Q: The target is an archaeal SprT-like domain-containing protein, or possibly one domain of it: MEQKLQEIFNHYNKKYRLNLKLILNPFTKIGGGAYFTGMTKTITIHLQRLLTYYHNSPTFRKRIGKIDVNILPIFALLHEFKHAIERCKDADEYDYKYFSFTGNYHKNPAELEADAFARKELNKWI

The starting minibinder is: MKITDEEFIKMIKESGNPSRGYVIIKRENGLTTEEMKEYLLALFKQADIPFDDPEEMFSIFLRYPF

Predicted structure:
Amino acid sequence: MEQKLQEIFNHYNKKYRLNLKLILNPFTKIGGGAYFTGMTKTITIHLQRLLTYYHNSPTFRKRIGKIDVNILPIFALLHEFKHAIERCKDADEYDYKYFSFTGNYHKNPAELEADAFARKELNKWI
Amino acid sequence: MKITDEEFIKMIKESGNPSRGYVIIKRENGLTTEEMKEYLLALFKQADIPFDDPEEMFSIFLRYPF
């Protein structure tokens, strides 16, 4: 899994010229299963936490649908790449629109777009 | 919208959505990212919020979760 995620990361990082970093399975207690950090231009994936969240959250499973545990990390990586791609265009405006949003998290337009991107791009890797 | 240093410290300490505070302060004061980093270092020092590494401290802001 980690080698596959590194391959996919390298592909999109080169394609979009993002100069990102990838962290896999950090030893920190802080953070969820997968996220992009704008301040450090880093995508982080914690495989165990990602799987635990998927199994423990009916709302999350309803959002992304039934997905193979071997595909879920790839979907998560692609989702986070969309945030990085869009942020690169105008970081300050993207950050403001995203983090000032006061509605339901899953109704944030940036989240819907990131899920749609991940669903479309996933076909290239499965 | 205006938020005070004390309100922002509260957002950081009590998980009150620190990234929202970050983007509002940055916009209201017309700060660059580097000026925000300087502001955050000073704010954490003022509030006696411990951190081992500035990059670890900065990483709590602007997280886009899956």
């Amino acid at each position: 899994m980690e080698q596959k995620l590194q391959e996919i990361f390298n592909h999109y990082n080169k394609k979009y010229r993002l100069n990102l970093k990838l962290i896999l399975n950090p030893f920190t207690k802080i953070g969820g299963g997968a996220y992009f950090t704008g301040m450090t231009k880093t995508i982080t994936i914690h495989l165990q936490r990602l799987l635990t969240y998927y199994h423990n959250s009916p709302t999350f499973r309803k959002r992304i649908g039934k997905i193979d545990v071997n595909i879920l990390p790839i979907f998560a990586l692609l989702h986070e790449f969309k945030h990085a791609i869009e942020r690169c265009k105008d970081a300050d405006e993207y950050d403001y629109k995203y983090f000032s949003f006061t509605g339901n998290y899953h109704k944030n337009p940036a989240e819907l777009e990131a899920d749609a991107f991940a669903r479309k791009e996933l076909n290239k890797w499965i | 919208m205006k938020i005070t240093d004390e309100e922002f410290i509260k957002m950081i300490k009590e998980s009150g959505n620190p990234s929202r505070g970050y983007v509002i302060i940055k916009r209201e004061n017309g700060l660059t990212t580097e000026e925000m980093k300087e502001y955050l270092l000073a704010l954490f020092k003022q509030a006696d919020i411990p951190f081992d590494d500035p990059e670890e401290m900065f990483s709590i802001f602007l997280r886009y979760p899956f």

A: All structures and binding outcomes here are computational estimates, and none has been measured.

Q: The first design is V23L. The binder's V23, in its second helix, rests against the target's D95, Y96 and F99. Is this predicted to be good or bad for binding?

A: Bad, so the start remains the working design. Leucine keeps D95 and F99 but loses Y96, and the binder's R27 loses its salt bridge to target E93. Although contacts form elsewhere, the longer side chain probably unsettles this helix's fit.

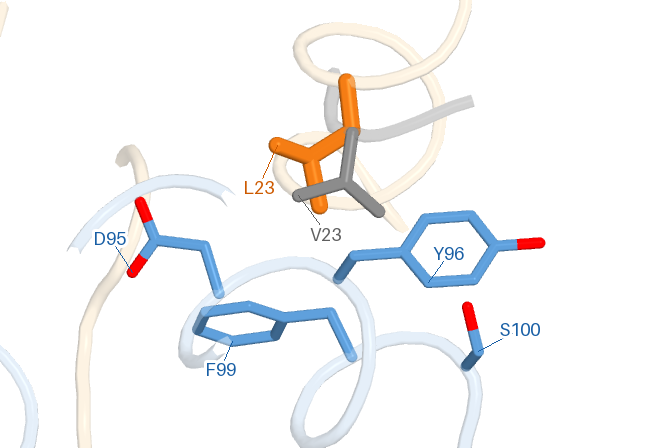
V23L beside target D95, Y96 and F99, with the old side chain gray, the new one orange and target residues blue. Throughout, dashed lines are the polar contacts of just the one model drawn; the text follows the consensus of the predictions, so the two can differ.

Q: Next is F61L/Y64R. Binder F61 only grazes the target, while Y64, in the binder's strand, nestles among target F36, H83, Y94, Y98 and F99 and hydrogen-bonds to D95. What's the predicted binding outcome?

A: A large reduction. Arginine forms a salt bridge with D95, but keeps only the backbone hydrogen bond to F36 and brings positive charge near target R87. L61 remains peripheral. A charge in this aromatic pocket is the likelier cause, though the edits aren't separated.

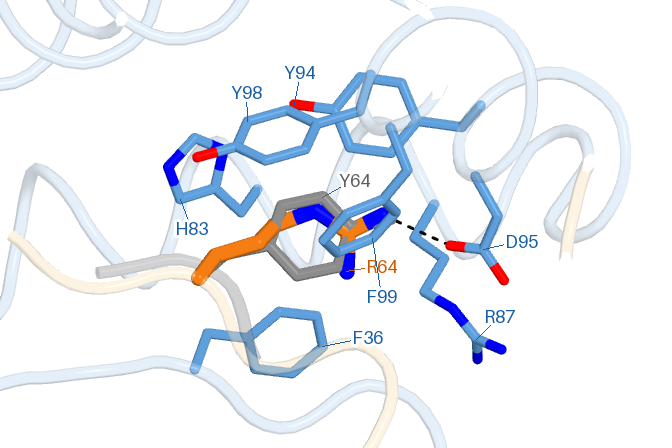
Y64R among target F36, H83, R87, Y94, D95, Y98 and F99.

Q: In F44Y/I60K/R63L, binder F44 and I60 have no lasting target contact, and binder R63 lies against target Y35. What is the expected affinity change?

A: An increase, and this becomes the working design. L63 still meets Y35, while Y44 and K60 make no lasting contact. Leucine may suit that aromatic surface, but the contacts don't explain the gain, and no single edit can be credited.

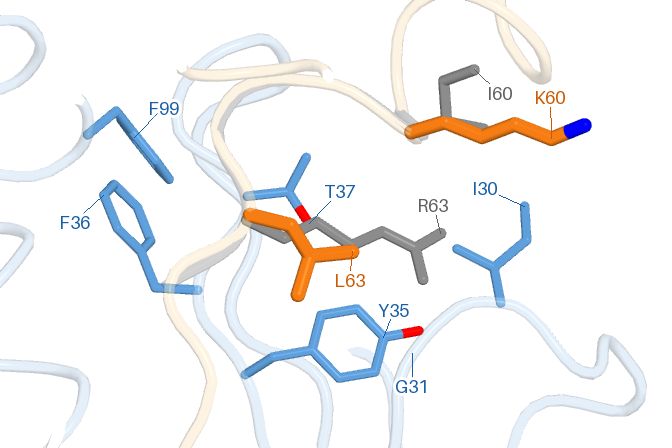
R63L and I60K near target I30, Y35 and T37.

Q: In the binder's second helix, R20 touches target F99 and Y22 touches target M39. Say whether R20K/Y22H raises predicted binding.

A: It doesn't; it lowers it. Both contacts survive, and binder E55 gains one with target T40, so the cause is unclear. The smaller replacements may cover these hydrophobic residues less well.

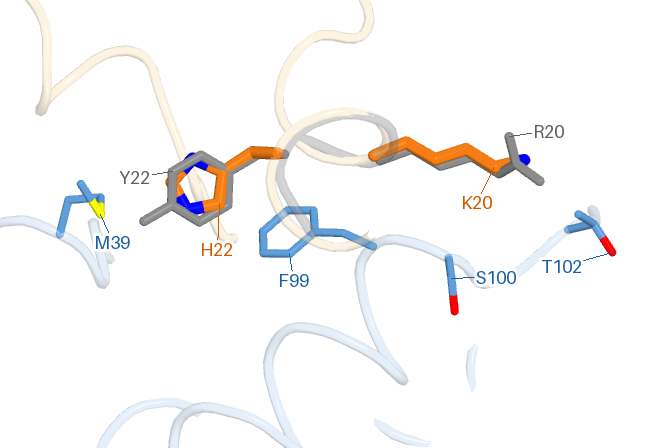
R20K and Y22H near target M39 and F99.

Q: Q46, in the binder's third helix, makes no persistent target contact. Rate Q46K in the predictions: helps, hurts, or neutral?

A: Neutral, and it isn't kept. Lysine also stays clear of the target, so its charge presumably matters little.

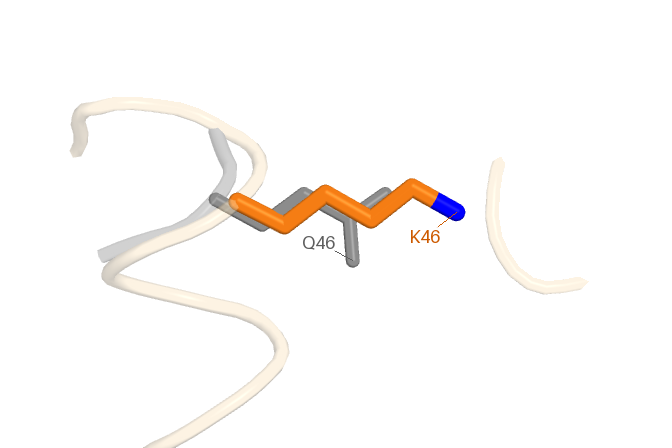
Q46K, with no target residue close enough to draw.

Q: E56, in the binder's fourth helix, also lacks a regular partner on the target. Is E56D expected to be good or bad for binding?

A: Neither, so E56 stays. Aspartate keeps the charge on a shorter side chain and finds no partner either.

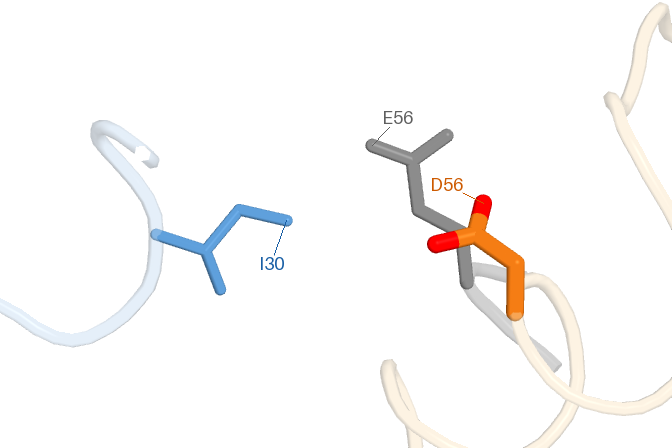
E56D near target I30.

Q: Now K26L/F66Y. Binder K26 forms a salt bridge with target D92. The terminal F66 fills a pocket including target A34, L50, F60, F75, A76 and H79, with backbone hydrogen bonds to target A34, R63 and E80. What's the modelled binding outcome?

A: A large reduction, with no reliable bound arrangement from which to read contacts. Leucine cannot make the salt bridge, and tyrosine's hydroxyl may crowd a mostly hydrophobic pocket. Either or both could be responsible.

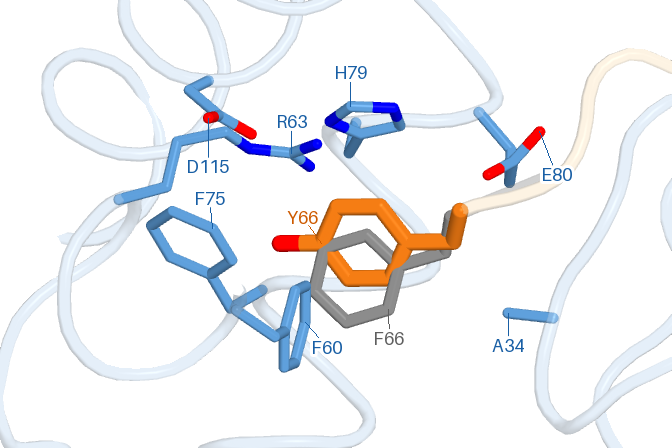
F66Y with target A34, F60, F75, H79 and E80.

Q: Binder L63 lies against target Y35. What is the expected affinity change for L63H?

A: None to speak of, so leucine stays. Histidine keeps Y35 and adds target T37, suggesting that this strand position tolerates a more polar side chain.

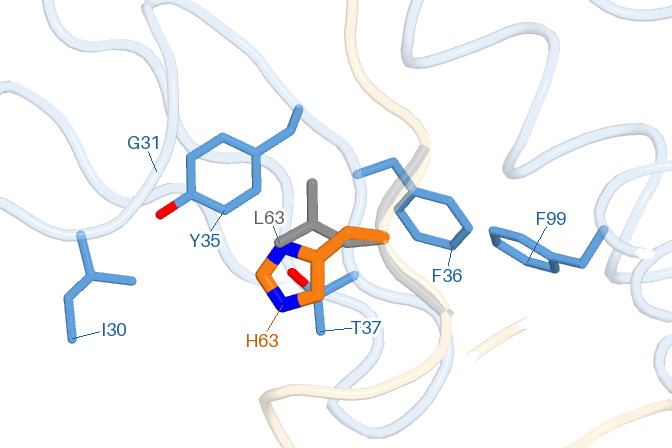
L63H beside target Y35 and T37.

Q: Binder K26 pairs with target D92, and F58, in the binder's fourth helix, brushes target M39. Say whether K26R/F58W raises predicted binding.

A: It doesn't; binding is flat, and neither edit is kept. Arginine preserves the salt bridge, so either positive side chain seems to serve. Tryptophan meets M39 more fully, with no evident benefit.

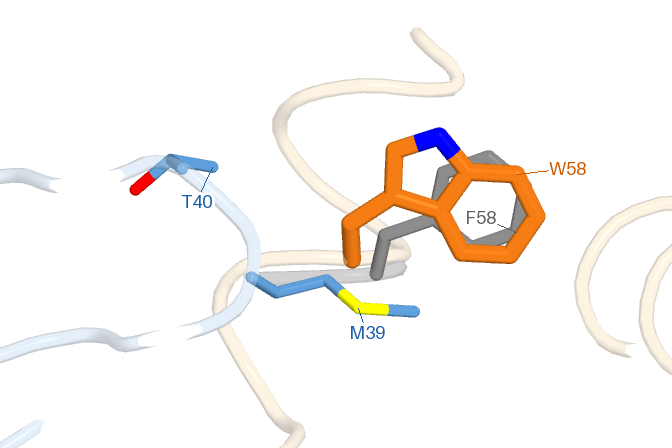
F58W near target M39 and T40.

Q: Binder L62, just before the strand, contacts target D95 and F99 and makes a backbone hydrogen bond with G38. F58 still skims target M39. Rate F58E/L62F as predicted: helps, hurts, or neutral?

A: Hurts, by a lot. F62 keeps leucine's partners and E58 touches M39, but binder K37 loses M39. The ring may be too bulky, or the charge unwelcome beside methionine; this design can't tell which.

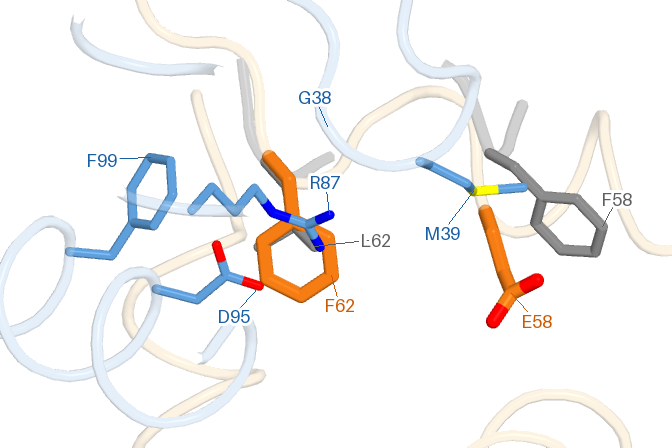
L62F and F58E near target G38, M39, D95 and F99.

Q: Next is E56K/Y64F. Binder E56 has no firm contact, and Y64 occupies the aromatic pocket, hydrogen-bonded to target D95. Good or bad for predicted binding?

A: Neither, so the working design stands. K56 finds no partner. F64 gives up the D95 bond but keeps the pocket contacts and adds target R87. Given the result with arginine, the ring seems more important than its hydroxyl.

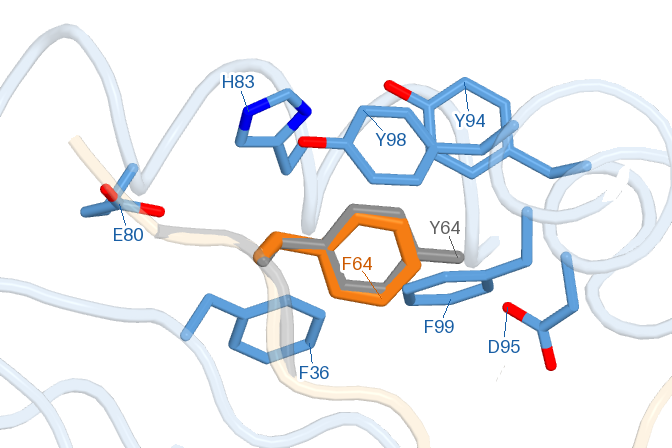
Y64F among target F36, H83, Y94, D95, Y98 and F99.

Q: In V23Y/F58Y/F61Y, binder V23 sits against target D95, Y96 and F99, while F58 lightly touches target M39, and F61 both T37 and M39. What's the computed binding outcome?

A: A large reduction. Y23 hydrogen-bonds to D95 but loses Y96, as leucine did. Y58 leans on M39, and Y61 just reaches F99. Excess bulk at 23 would fit both replacements there, though the other edits may contribute.

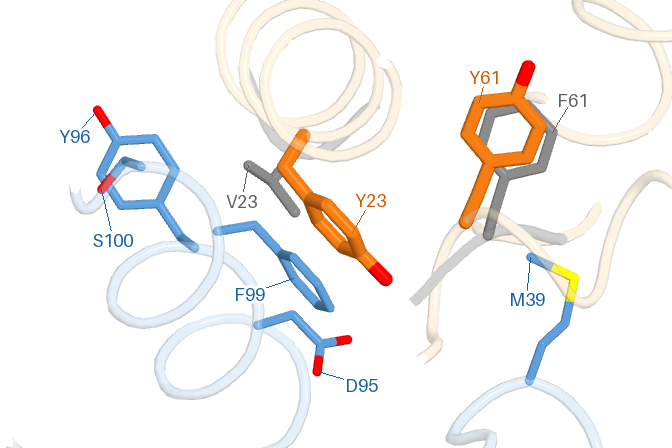
V23Y and F61Y near target M39, D95, Y96 and F99.

Q: Binder E28, in the second helix, has no stable target contact, and F66 fills the terminal pocket. What is the expected affinity change for E28Q/F66L?

A: An increase, making this the working design. Q28 remains out of contact. L66 keeps the backbone hydrogen bonds and target A34, F60, F75, A76 and H79, while losing L50, I64 and L72. A smaller hydrophobic residue may seat more comfortably, but removing E28's charge could also matter.

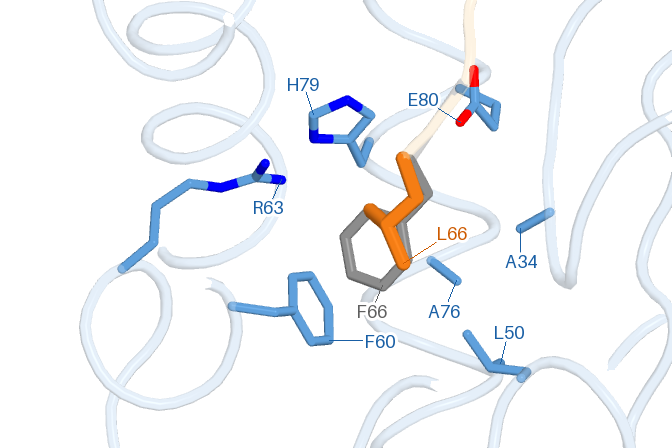
F66L among target A34, L50, F60, A76 and H79.

Q: M11, in the binder's first helix, has no sustained target contact. Say whether M11E raises predicted binding.

A: It does, and it joins the working design. Glutamate makes no sustained contact either, so the interface doesn't explain this. An indirect effect on the binder's fold or charge is possible.

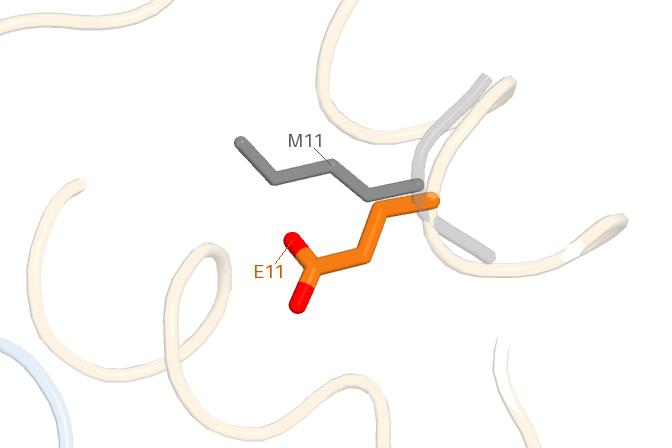
M11E, with no target residue near enough to show.

Q: Binder L62 still contacts target G38, D95 and F99. Rate L62F alone for predicted binding: helps, hurts, or neutral?

A: Hurts, severely. Phenylalanine keeps those contacts and adds target M39, so no lost contact accounts for it; the ring probably fits the space poorly. This edit alone could explain the earlier drop with F58E/L62F.

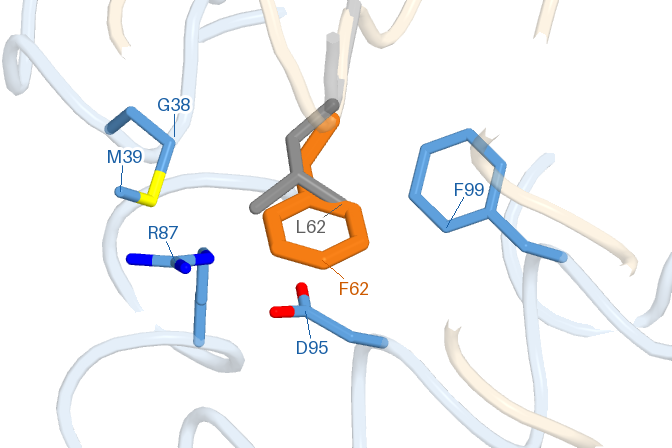
L62F beside target G38, M39, D95 and F99.

Q: Binder E56 now grazes target I30. Is E56K alone expected to be good or bad for binding?

A: Neither, and it isn't kept. Lysine loses that faint contact, and the reversed charge appears unimportant.

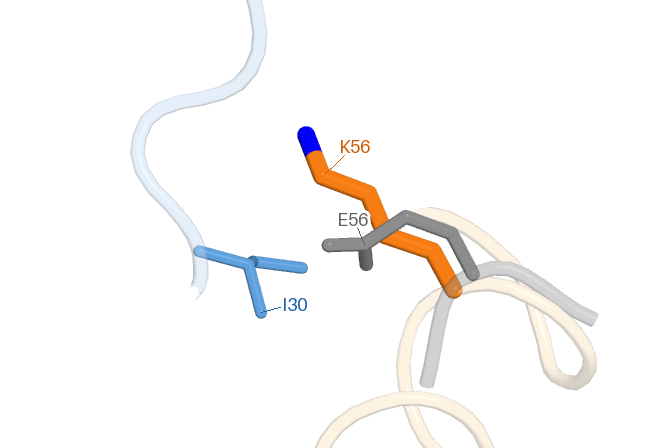
E56K near target I30.

Q: What's the predicted binding outcome of E56R, replacing that same binder glutamate at the edge of target I30?

A: No meaningful shift, so E56 stays. Arginine finds no lasting partner, consistent with a position that tolerates either charge.

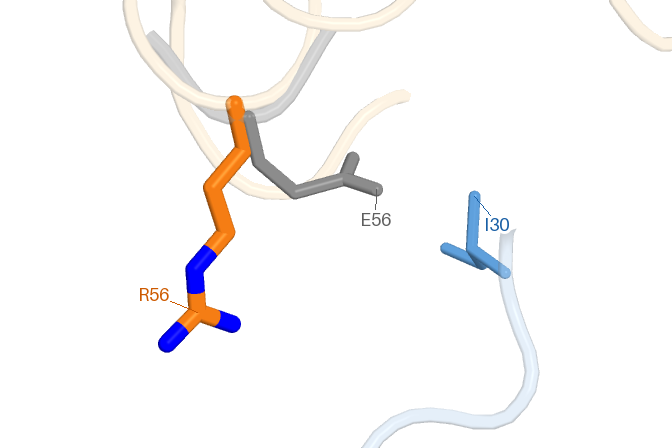
E56R near target I30.

Q: Which design is best overall?

A: The one carrying M11E/E28Q/F44Y/I60K/R63L/F66L. It is predicted to bind far better than the start, with a confidently modelled interface: MKITDEEFIKEIKESGNPSRGYVIIKRQNGLTTEEMKEYLLALYKQADIPFDDPEEMFSKFLLYPL

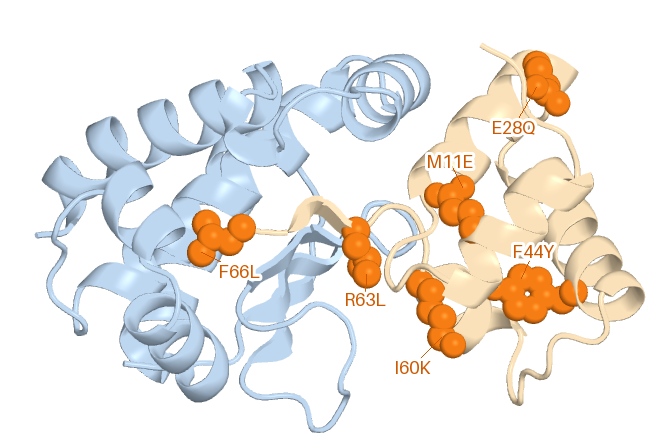
The final complex, with the target pale blue, the binder pale orange and side chains that differ from the start as orange spheres.

Q: What does this target want from a binder?

A: The predictions favor a binder whose last residues run along the target's strand, making backbone hydrogen bonds from 62, 64 and 66 to target G38, F36 and A34. They favor leucine at 62, an aromatic ring at 64, and a hydrophobic residue at 66, where the best design has leucine. Binder 63 accepts leucine or histidine against target Y35, and P65 stays against target Y105.

In the binder's second helix, they favor compact valine at 23 against target Y96 and F99, with R20 and Y22 retained. Positive side chains at 26 and 27 pair with target D92 and E93. Away from the interface, glutamate is favored at binder 11, while 46 and 56 tolerate the changes tried.

The clearest things to avoid are phenylalanine at 62 and more bulk at 23. Arginine at 64, tyrosine at 66 and losing the charge at 26 are also suspect, though each appears only alongside another edit.